The target is an ester cyclase from Cyanophyceae, and the sequence used may be only one domain of it.

Target sequence: MSCTENCGIDALRVYHESFFDDFFAAFPDIQIEIVQQVAEGDRVVSYIISHGKHSGSFYGIAPTGRSISTSVIRIDRVQDGKIAEHWSVSDAAGLMQQLQS

The site spans a helical stretch from His16 to Ala25, the loop from Pro28 to Ile30, strand residues including Ile32, Ile34 and Arg74, and the segment from Lys53 to Ser57. The binder is an antibody Fv, numbered sequentially along its heavy and light chains.

Starting design: VH: DVQLQESGPSLVKPSQTLSLTCSVTGDSVLSGLRSWIRKFPGNRLEYMGYVFVFDYTYYNPSLKSRISITRDTSKNQYYLDLNSVTTEDTATYYCANNHLEYWGQGTLVTVSA VL: DIVLTQSPATLSVTPGNSVSLSCRASQSVEAILHWYQQKSHESPRLLIKYADELESGIPSRFSGSGSGTDFTLSINSVETEDFGMYFCQQISGRRRTFGGGTKLEIK

A model of the two together, with the target as the first chain:
Amino acid sequence: MSCTENCGIDALRVYHESFFDDFFAAFPDIQIEIVQQVAEGDRVVSYIISHGKHSGSFYGIAPTGRSISTSVIRIDRVQDGKIAEHWSVSDAAGLMQQLQS
Amino acid sequence: DVQLQESGPSLVKPSQTLSLTCSVTGDSVLSGLRSWIRKFPGNRLEYMGYVFVFDYTYYNPSLKSRISITRDTSKNQYYLDLNSVTTEDTATYYCANNHLEYWGQGTLVTVSA
Amino acid sequence: DIVLTQSPATLSVTPGNSVSLSCRASQSVEAILHWYQQKSHESPRLLIKYADELESGIPSRFSGSGSGTDFTLSINSVETEDFGMYFCQQISGRRRTFGGGTKLEIK
């Protein structure tokens, strides 16, 4: 899930708040592993793996108790110490398969 | 073993900013939500908020205009700033990890003129 | 916001007897409810995760049950080190809320 259009700081903040409400209801014990991070100019690219336990309802799937690992690659443009723009690609299909298998 | 340790002033005057540091050992400050909680006289707990990776934060609405939670990954620390304090902010302040299974020892902050 | 109401506010018990502490939510929290103990001069300690999962290192005399809006922490054969405050906590999206607590004290 990503913010790809009109991603000013306010729009990005609103988008992330809604997504994280749903996500943290389902995976409240989330931890991350930064696998690799590279920076050039004002952009930072991060490859991360998130780990959690499926402990609440998520997209209509009742809690399964399964441990999940899901990957995200994100690009952040930083301005004045804050994220000004954000783009990401995540393995949503892989996550859903872990919850259903 | 994971350990969290609060540090900062024990006495703050009204209208000033309360600033606390949580030092994390045995785990990365990035590995989950990093929380601040306080306990008021009378044993009431209040969840204040958290910081997560990539500048994602949550702040209790009762504190939203006054609170800021930040981190410094190079020092493996995260911070609480609470602006414009009053005597009603006198409490013991705790830092804690994602599931609140690891808590700091707590630091009493008194707001008094 | 979800309000957690803990009852009773104070519970007096003779060591050796068993007790149950109640936590009721103003709306369903499914199984995302945790229980903490706080003894005098100590930090809170996680006892039970997700309503009924005993945290590692916590004595088996503690157990949790419930779902939806009604949750119970049970202590079989209370020991003198069990006296103190007990709090429930819920998680709903980003929001995390504590109950008002139950004081467990010697009768």
């Amino acid at each position: 899930m990503s913010c790809t259009e009109n991603c000013g700081i306010d729009a990005l903040r609103v988008y992330h708040e809604s997504f994280f409400d749903d996500f943290f209801a389902a995976f409240p014990d989330i931890q991350i592993e930064i696998v690799q991070q590279v920076a050039e100019g004002d952009r930072v690219v991060s490859y991360i793996i998130s780990h959690g336990k499926h402990s609440g309802s998520f997209y209509g799937i009742a809690p399964t108790g399964r441990s999940i690992s899901t990957s995200v690659i994100r690009i952040d443009r930083v301005q004045d110490g804050k994220i000004a723009e954000h783009w990401s690609v995540s393995d949503a299909a892989g996550l859903m398969q872990q919850l259903q298998s | 073993d994971v350990q969290l340790q609060e540090s900062g002033p024990s006495l703050v005057k009204p209208s000033q900013t309360l600033s606390l540091t949580c030092s994390v050992t045995g785990d990365s400050v990035l590995s989950g939500l990093r929380s601040w909680i306080r306990k008021f006289p009378g044993n009431r707990l209040e969840y204040m908020g958290y910081v997560f990776v990539f500048d994602y934060t949550y702040y209790n609405p009762s504190l939203k205009s006054r609170i800021s939670i930040t981190r410094d990954t190079s020092k493996n620390q995260y911070y609480l700033d609470l602006n414009s304090v009053t005597t009603e902010d006198t409490a013991t302040y705790y830092c804690a990890n994602n599931h609140l299974e690891y808590w700091g020892q707590g630091t009493l902050v008194t707001v008094s003129a | 916001d979800i309000v957690l109401t803990q009852s009773p506010a104070t519970l007096s018990v003779t060591p050796g007897n068993s007790v149950s502490l109640s936590c009721r939510a103003s709306q369903s929290v499914e199984a995302i409810l945790h229980w903490y103990q706080q003894k005098s001069h100590e930090s809170p300690r996680l006892l039970i995760k997700y309503a009924d999962e005993l945290e590692s290192g916590i004595p088996s005399r503690f157990s949790g049950s419930g779902s939806g809006t009604d949750f119970t922490l049970s202590i079989n054969s209370v020991e003198t080190e069990d006296f103190g405050m007990y709090f429930c906590q819920q998680i709903s999206g980003r929001r995390r809320t504590f109950g008002g607590g139950t004081k467990l004290e010697i009768k």

All structures and effects here come from prediction rather than measurement, and real binding may differ.

## Mutant 1: light 53 and 95

Light Glu53 to Tyr in CDR-L2 accompanies light Arg95 to Tyr in CDR-L3. The starting design has no reliable pose, so neither old residue has known contacts. The pair is predicted to be deleterious and is dropped. The mutant's placement is also uncertain, leaving no structural explanation.

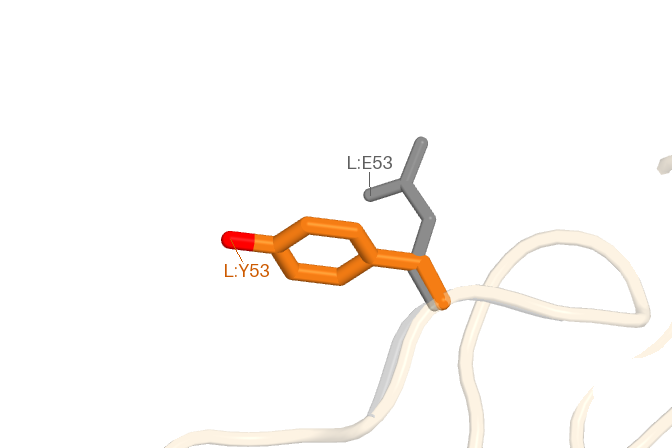
Light Glu53 to Tyr, with the old binder overlaid on the new pose and no target residue near enough to draw; close-ups show old side chains in gray, new ones in orange and target residues in blue. Only one of the repeated predictions is pictured each time, with dashes for its possible hydrogen bonds; a bond that most other predictions lack is treated as absent in the text.

## Mutant 2: heavy 50 and 54

Heavy Tyr50 to Ser and Phe54 to Tyr alter CDR-H2, whose contacts are likewise unknown. Predicted affinity decreases, so the starting design stays. One edit removes a ring and the other adds a hydroxyl, but without a dependable pose neither can be blamed.

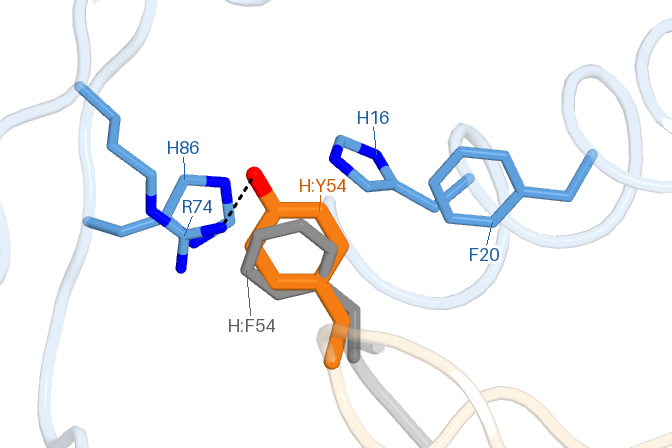
Heavy Phe54 to Tyr, with the old binder overlaid on the new pose, beside target His16, Phe20, Arg74 and His86.

## Mutant 3: heavy 32

Heavy Gly32 to Arg adds a long side chain to CDR-H1, at a position with no established contacts. The edit is predicted to be beneficial, and this becomes the best design so far. The Fv now has a defined pose, with the arginine lying against target Gln31 and hydrogen bonding to it. That contact, or the stiffening that comes from replacing glycine, may settle the loop.

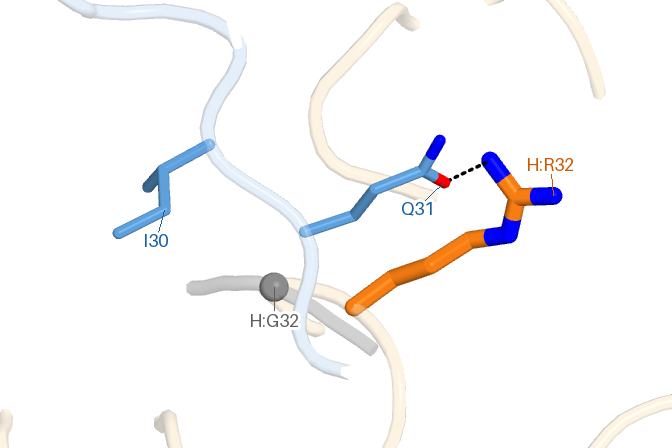
Heavy Gly32 to Arg, with target Ile30 and Gln31.

## Mutant 4: light 32 and 92

The edits are light Ile32 to Leu and Ser92 to Lys. The isoleucine, in CDR-L1, rests on target Pro28 and Ser55, while the serine has no steady partner. Predicted affinity increases, and both are kept.

The leucine meets target Ala25 and Ser55, and the lysine only grazes Ala25. Farther away, heavy Phe54 reaches target Ser46, and heavy Tyr56 trades target Asp21 and Phe24 for hydrogen bonds to His16 and Arg74. Light Tyr50 leaves target Lys53. The gain may reflect a reseating of the whole Fv.

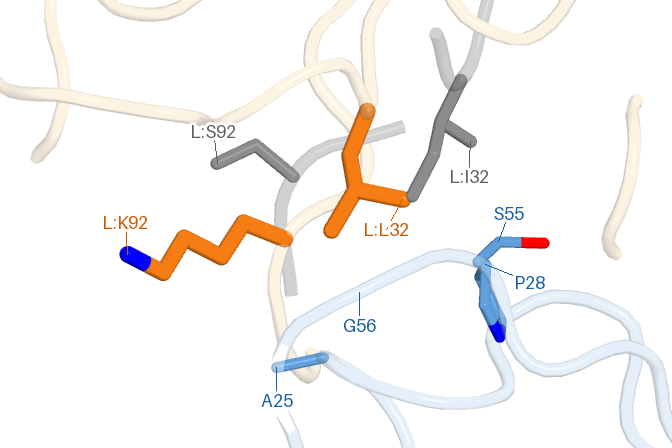
Light Ile32 to Leu and Ser92 to Lys, with target Ala25, Pro28, Ser55 and Gly56.

## Mutant 5: heavy 52 and 54

Heavy Phe52 to Leu is paired with Phe54 to Tyr. Phe52 covers target Phe24, Ile30 and Ile32, and Phe54 lies against target Ser46, Ile48 and Arg74. The mutant is predicted to be strongly deleterious and is discarded. Its pose becomes unreliable. Leucine may fit the hydrophobic patch poorly, or the added hydroxyl may lack room; Tyr54 also appears in mutant 2, but never alone.

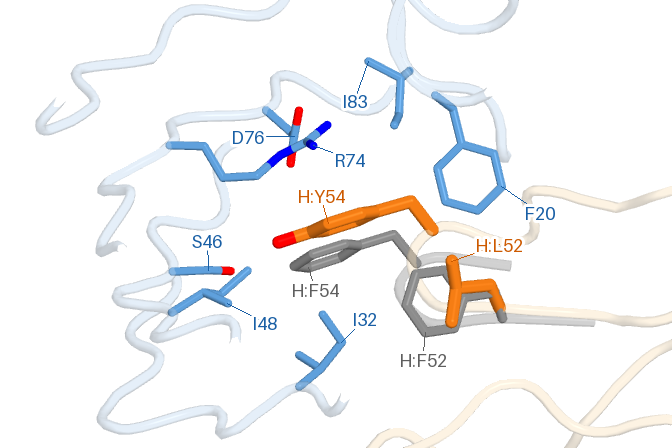
Heavy Phe52 to Leu and Phe54 to Tyr, with target Phe20, Ile32, Ser46, Ile48, Arg74, Asp76 and Ile83.

## Mutant 6: light 50 and 53

In CDR-L2, light Tyr50 to Phe joins Glu53 to Pro. The tyrosine touches target Pro28 and Ser55, and the glutamate forms a salt bridge with target Lys53. Predicted affinity decreases, and neither edit is retained. Phenylalanine preserves the packing, but proline has no steady contact. The missing salt bridge is the likely cost, despite a new hydrogen bond from heavy His99 to the backbone of target Asp29.

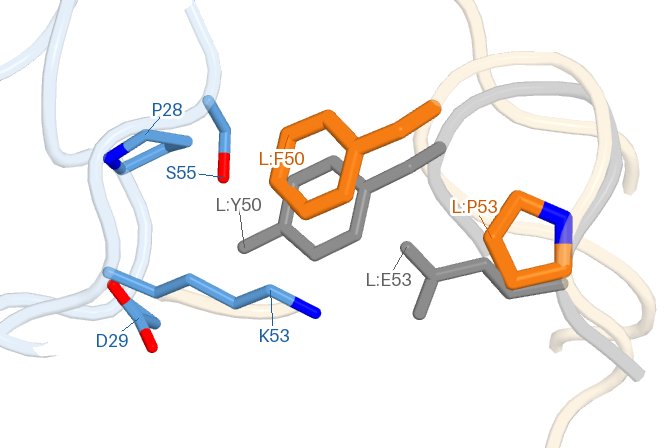
Light Tyr50 to Phe and Glu53 to Pro, with target Pro28, Asp29, Lys53 and Ser55.

## Mutant 7: heavy 53 and light 50

Heavy Val53 to Ile extends a side chain that touches target Ile32, while light Tyr50 to Leu replaces the ring against target Pro28 and Ser55. Together they are predicted to be beneficial, giving a new best design so far. The isoleucine spans target Ile32 and Ile34. The leucine keeps only Ser55, and heavy His99 now meets target Pro28. Fuller hydrophobic coverage of the strand may help, though the edits cannot be separated.

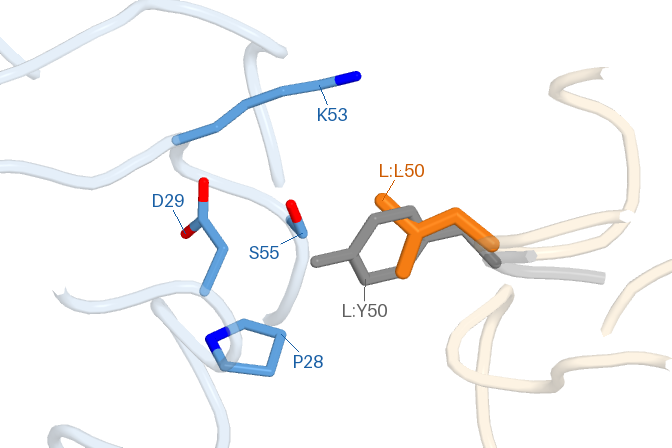
Light Tyr50 to Leu, with target Pro28, Asp29, Lys53 and Ser55.

## Mutant 8: heavy 52 and 53

Heavy Phe52 to Ile and Ile53 to Thr change the residues covering target Phe24, Ile30, Ile32 and Ile34. The predicted effect is neutral, so the best design so far stands.

Ile52 keeps Phe24 and Ile32, while Thr53 keeps only Ile32. Heavy Leu33 loses target Phe24, but heavy Phe54 picks up Ile34 and light Glu30 meets target Ser57, perhaps compensating. Position 52 apparently does not require a ring.

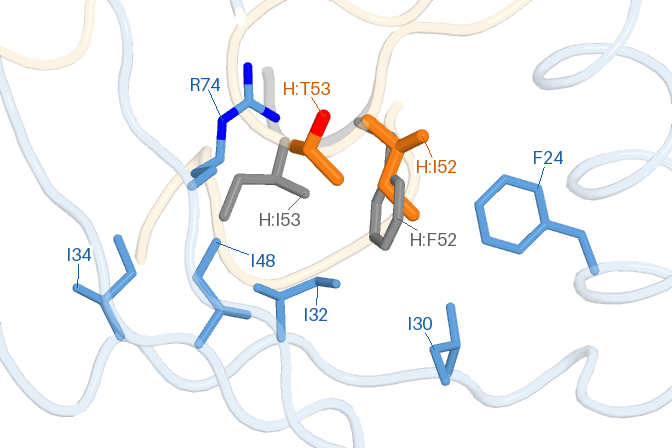
Heavy Phe52 to Ile and Ile53 to Thr, with target Phe24, Ile30, Ile32, Ile34, Ile48 and Arg74.

## Mutant 9: heavy 56 and 99

Heavy Tyr56 to Met comes with His99 to Tyr in CDR-H3. Tyr56 hydrogen bonds to target His16 and Arg74 and packs against His16 and Phe20; His99 lies on target Pro28 and Asp29. Predicted affinity is about unchanged, and the edits are set aside. Methionine retains only Phe20, while Tyr99 keeps the histidine's partners. The lost hydrogen bonds may be worth little, as is common when water competes for them.

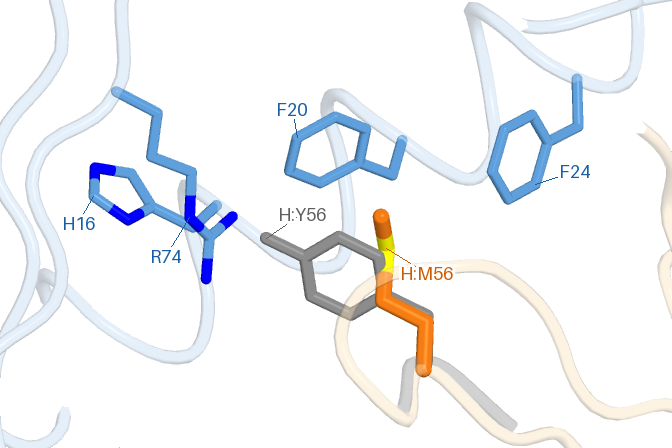
Heavy Tyr56 to Met, with target His16, Phe20, Phe24 and Arg74.

## Mutant 10: heavy 53 and 98

The edits are heavy Ile53 to Val and Asn98 to Leu. Ile53 touches target Ile32 and Ile34. Asn98, in CDR-H3, lies against target Asp29 and hydrogen bonds to the backbone of Pro28 and Ile30. Predicted affinity decreases sharply, and the mutant is rejected.

Valine loses Ile34, leucine merely brushes Pro28, and light Leu32 leaves target Gly56. Since threonine is tolerated at heavy 53 in mutant 8, the likelier cause is leucine's inability to hydrogen bond through its side chain.

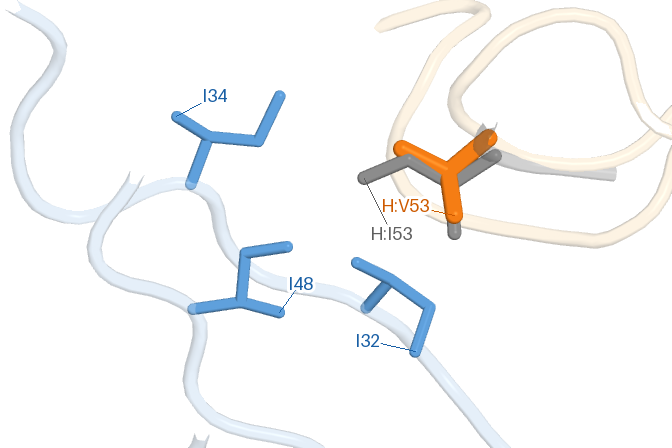
Heavy Ile53 to Val, with target Ile32, Ile34 and Ile48.

## Mutant 11: heavy 98 and light 53

Heavy Asn98 to Arg replaces the same backbone-binding residue, and light Glu53 to Asp shortens the partner of target Lys53. This combination is predicted to be strongly deleterious and is not kept.

Arginine finds no steady contact, and aspartate scarcely reaches the lysine. Heavy Tyr50 loses target Phe24 and light Glu30 loses its hydrogen bond to target Ser57, although light Arg94 gains target Glu17. Side-chain length probably matters at both edited positions, beyond polarity or charge.

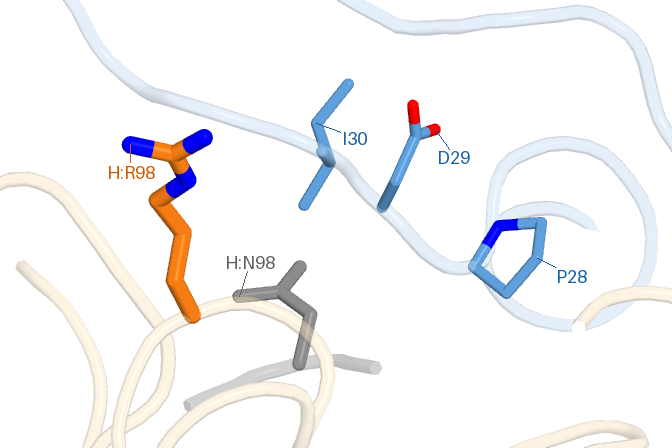
Heavy Asn98 to Arg, with target Pro28, Asp29 and Ile30.

## Mutant 12: heavy 52 and 99

Heavy Phe52 to His changes the ring on target Phe24, Ile30 and Ile32, and His99 to Gly removes the side chain on target Pro28 and Asp29. A large decrease in affinity is predicted, so both are dropped. No trustworthy pose remains. A polar ring may suit the hydrophobic patch poorly, and glycine may loosen CDR-H3.

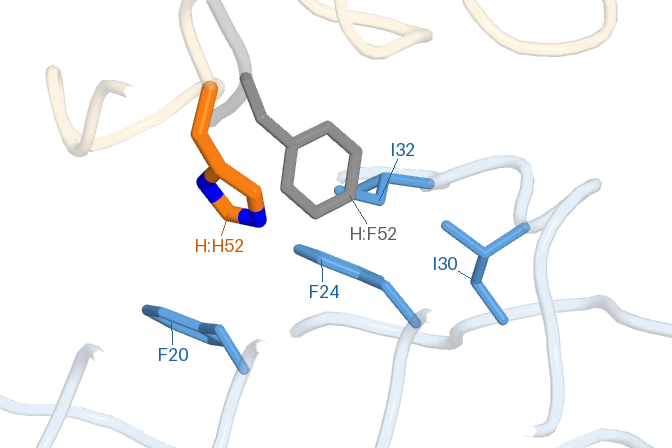
Heavy Phe52 to His, with target Phe20, Phe24, Ile30 and Ile32.

## Mutant 13: light 32

Light Leu32 to Pro alters a residue now resting on target Ser55 and Gly56. The edit is predicted to be deleterious, and leucine stays. Proline only skims target Ala25 and Pro28. Light Arg94 gains target Glu17, but light Glu30 loses its hydrogen bond to the backbone of target Ser57, suggesting that proline both shortens the reach and reshapes CDR-L1.

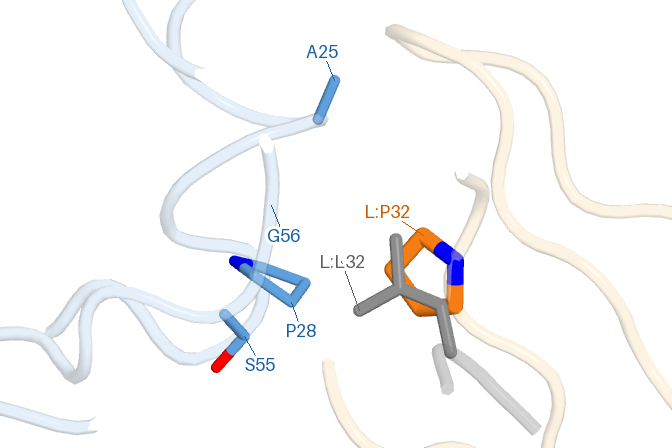
Light Leu32 to Pro, with target Ala25, Pro28, Ser55 and Gly56.

## Mutant 14: heavy 30 and 56

Heavy Leu30 to Gln is combined with Tyr56 to Lys. The leucine touches target Ile34, and the tyrosine engages target His16, Phe20 and Arg74. The pair is predicted to be neutral and is not carried forward.

Glutamine still meets Ile34, and lysine keeps only Phe20. Target Phe24 loses heavy Phe52 but gains light Arg96. As with methionine, a long side chain against Phe20 seems sufficient at heavy 56.

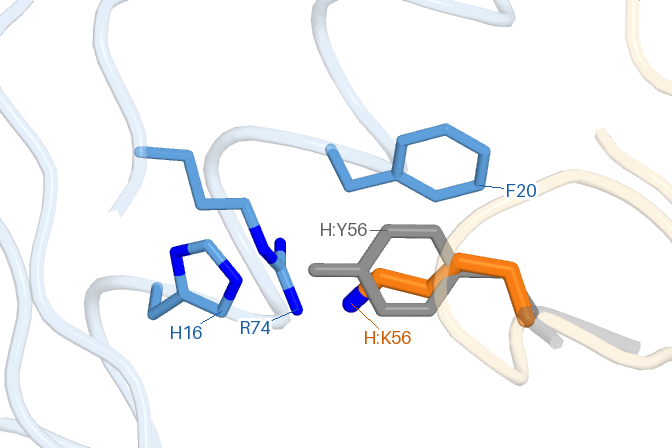
Heavy Tyr56 to Lys, with target His16, Phe20 and Arg74.

## Mutant 15: heavy 99 and light 93

Heavy His99 to Asn changes the residue on target Pro28 and Asp29, and light Gly93 to Ser changes one with no steady contact. Predicted affinity increases, and both edits are adopted. Asparagine keeps the same partners and serine gains none, but neighboring light Arg94 now packs against target Glu17 and Phe20. Serine might steady CDR-L3, though the edited residues' own contacts do not explain the gain.

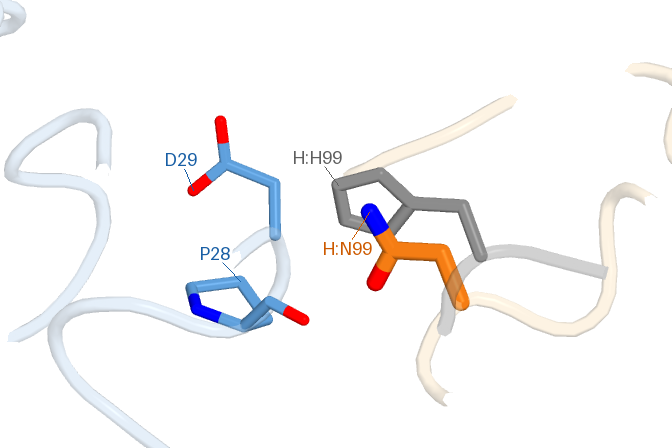
Heavy His99 to Asn, with target Pro28 and Asp29.

## The final design

Mutant 15 is the best overall, with a confidently modelled interface and predicted affinity far above the start. It carries heavy Arg32, Ile53 and Asn99, and light Leu32, Leu50, Lys92 and Ser93.

Final design: VH: DVQLQESGPSLVKPSQTLSLTCSVTGDSVLSRLRSWIRKFPGNRLEYMGYVFIFDYTYYNPSLKSRISITRDTSKNQYYLDLNSVTTEDTATYYCANNNLEYWGQGTLVTVSA VL: DIVLTQSPATLSVTPGNSVSLSCRASQSVEALLHWYQQKSHESPRLLIKLADELESGIPSRFSGSGSGTDFTLSINSVETEDFGMYFCQQIKSRRRTFGGGTKLEIK

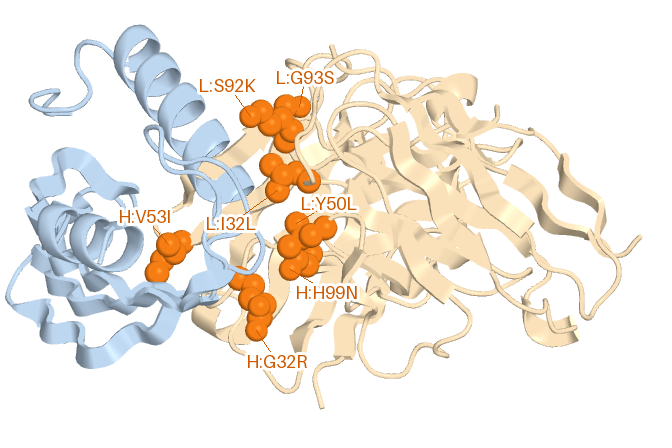
The final complex, with the target in pale blue, the binder in pale orange and side chains that differ from the start as orange spheres.

## What the target wants

The predictions favor hydrophobic coverage of target Phe24, Ile30, Ile32, Ile34 and Ile48, supplied mainly by heavy Phe52, Ile53 and Phe54, with heavy Leu33 and Tyr50 also on Phe24. Beside this patch, they favor short polar contacts to the target backbone: heavy Asn98 to Pro28 and Ile30, and the main chain of heavy Ser31 to Ile32. Heavy Arg32, against target Gln31, is the only gain traced to a single edit.

On the light chain, the predictions favor leucine at 32 and a glutamate at 53 long enough to reach target Lys53. Light Glu30 adds hydrogen bonds to target Ser57, and light Arg94 forms a salt bridge with target Asp21. Heavy 30 and 56 appear permissive, and heavy 99 accepts histidine, tyrosine or asparagine.

Proline at light 32 is disfavored on its own. Evidence from paired edits also argues against replacing heavy Asn98 or light Glu53, and against leucine or histidine at heavy 52, tyrosine at heavy 54 and glycine at heavy 99.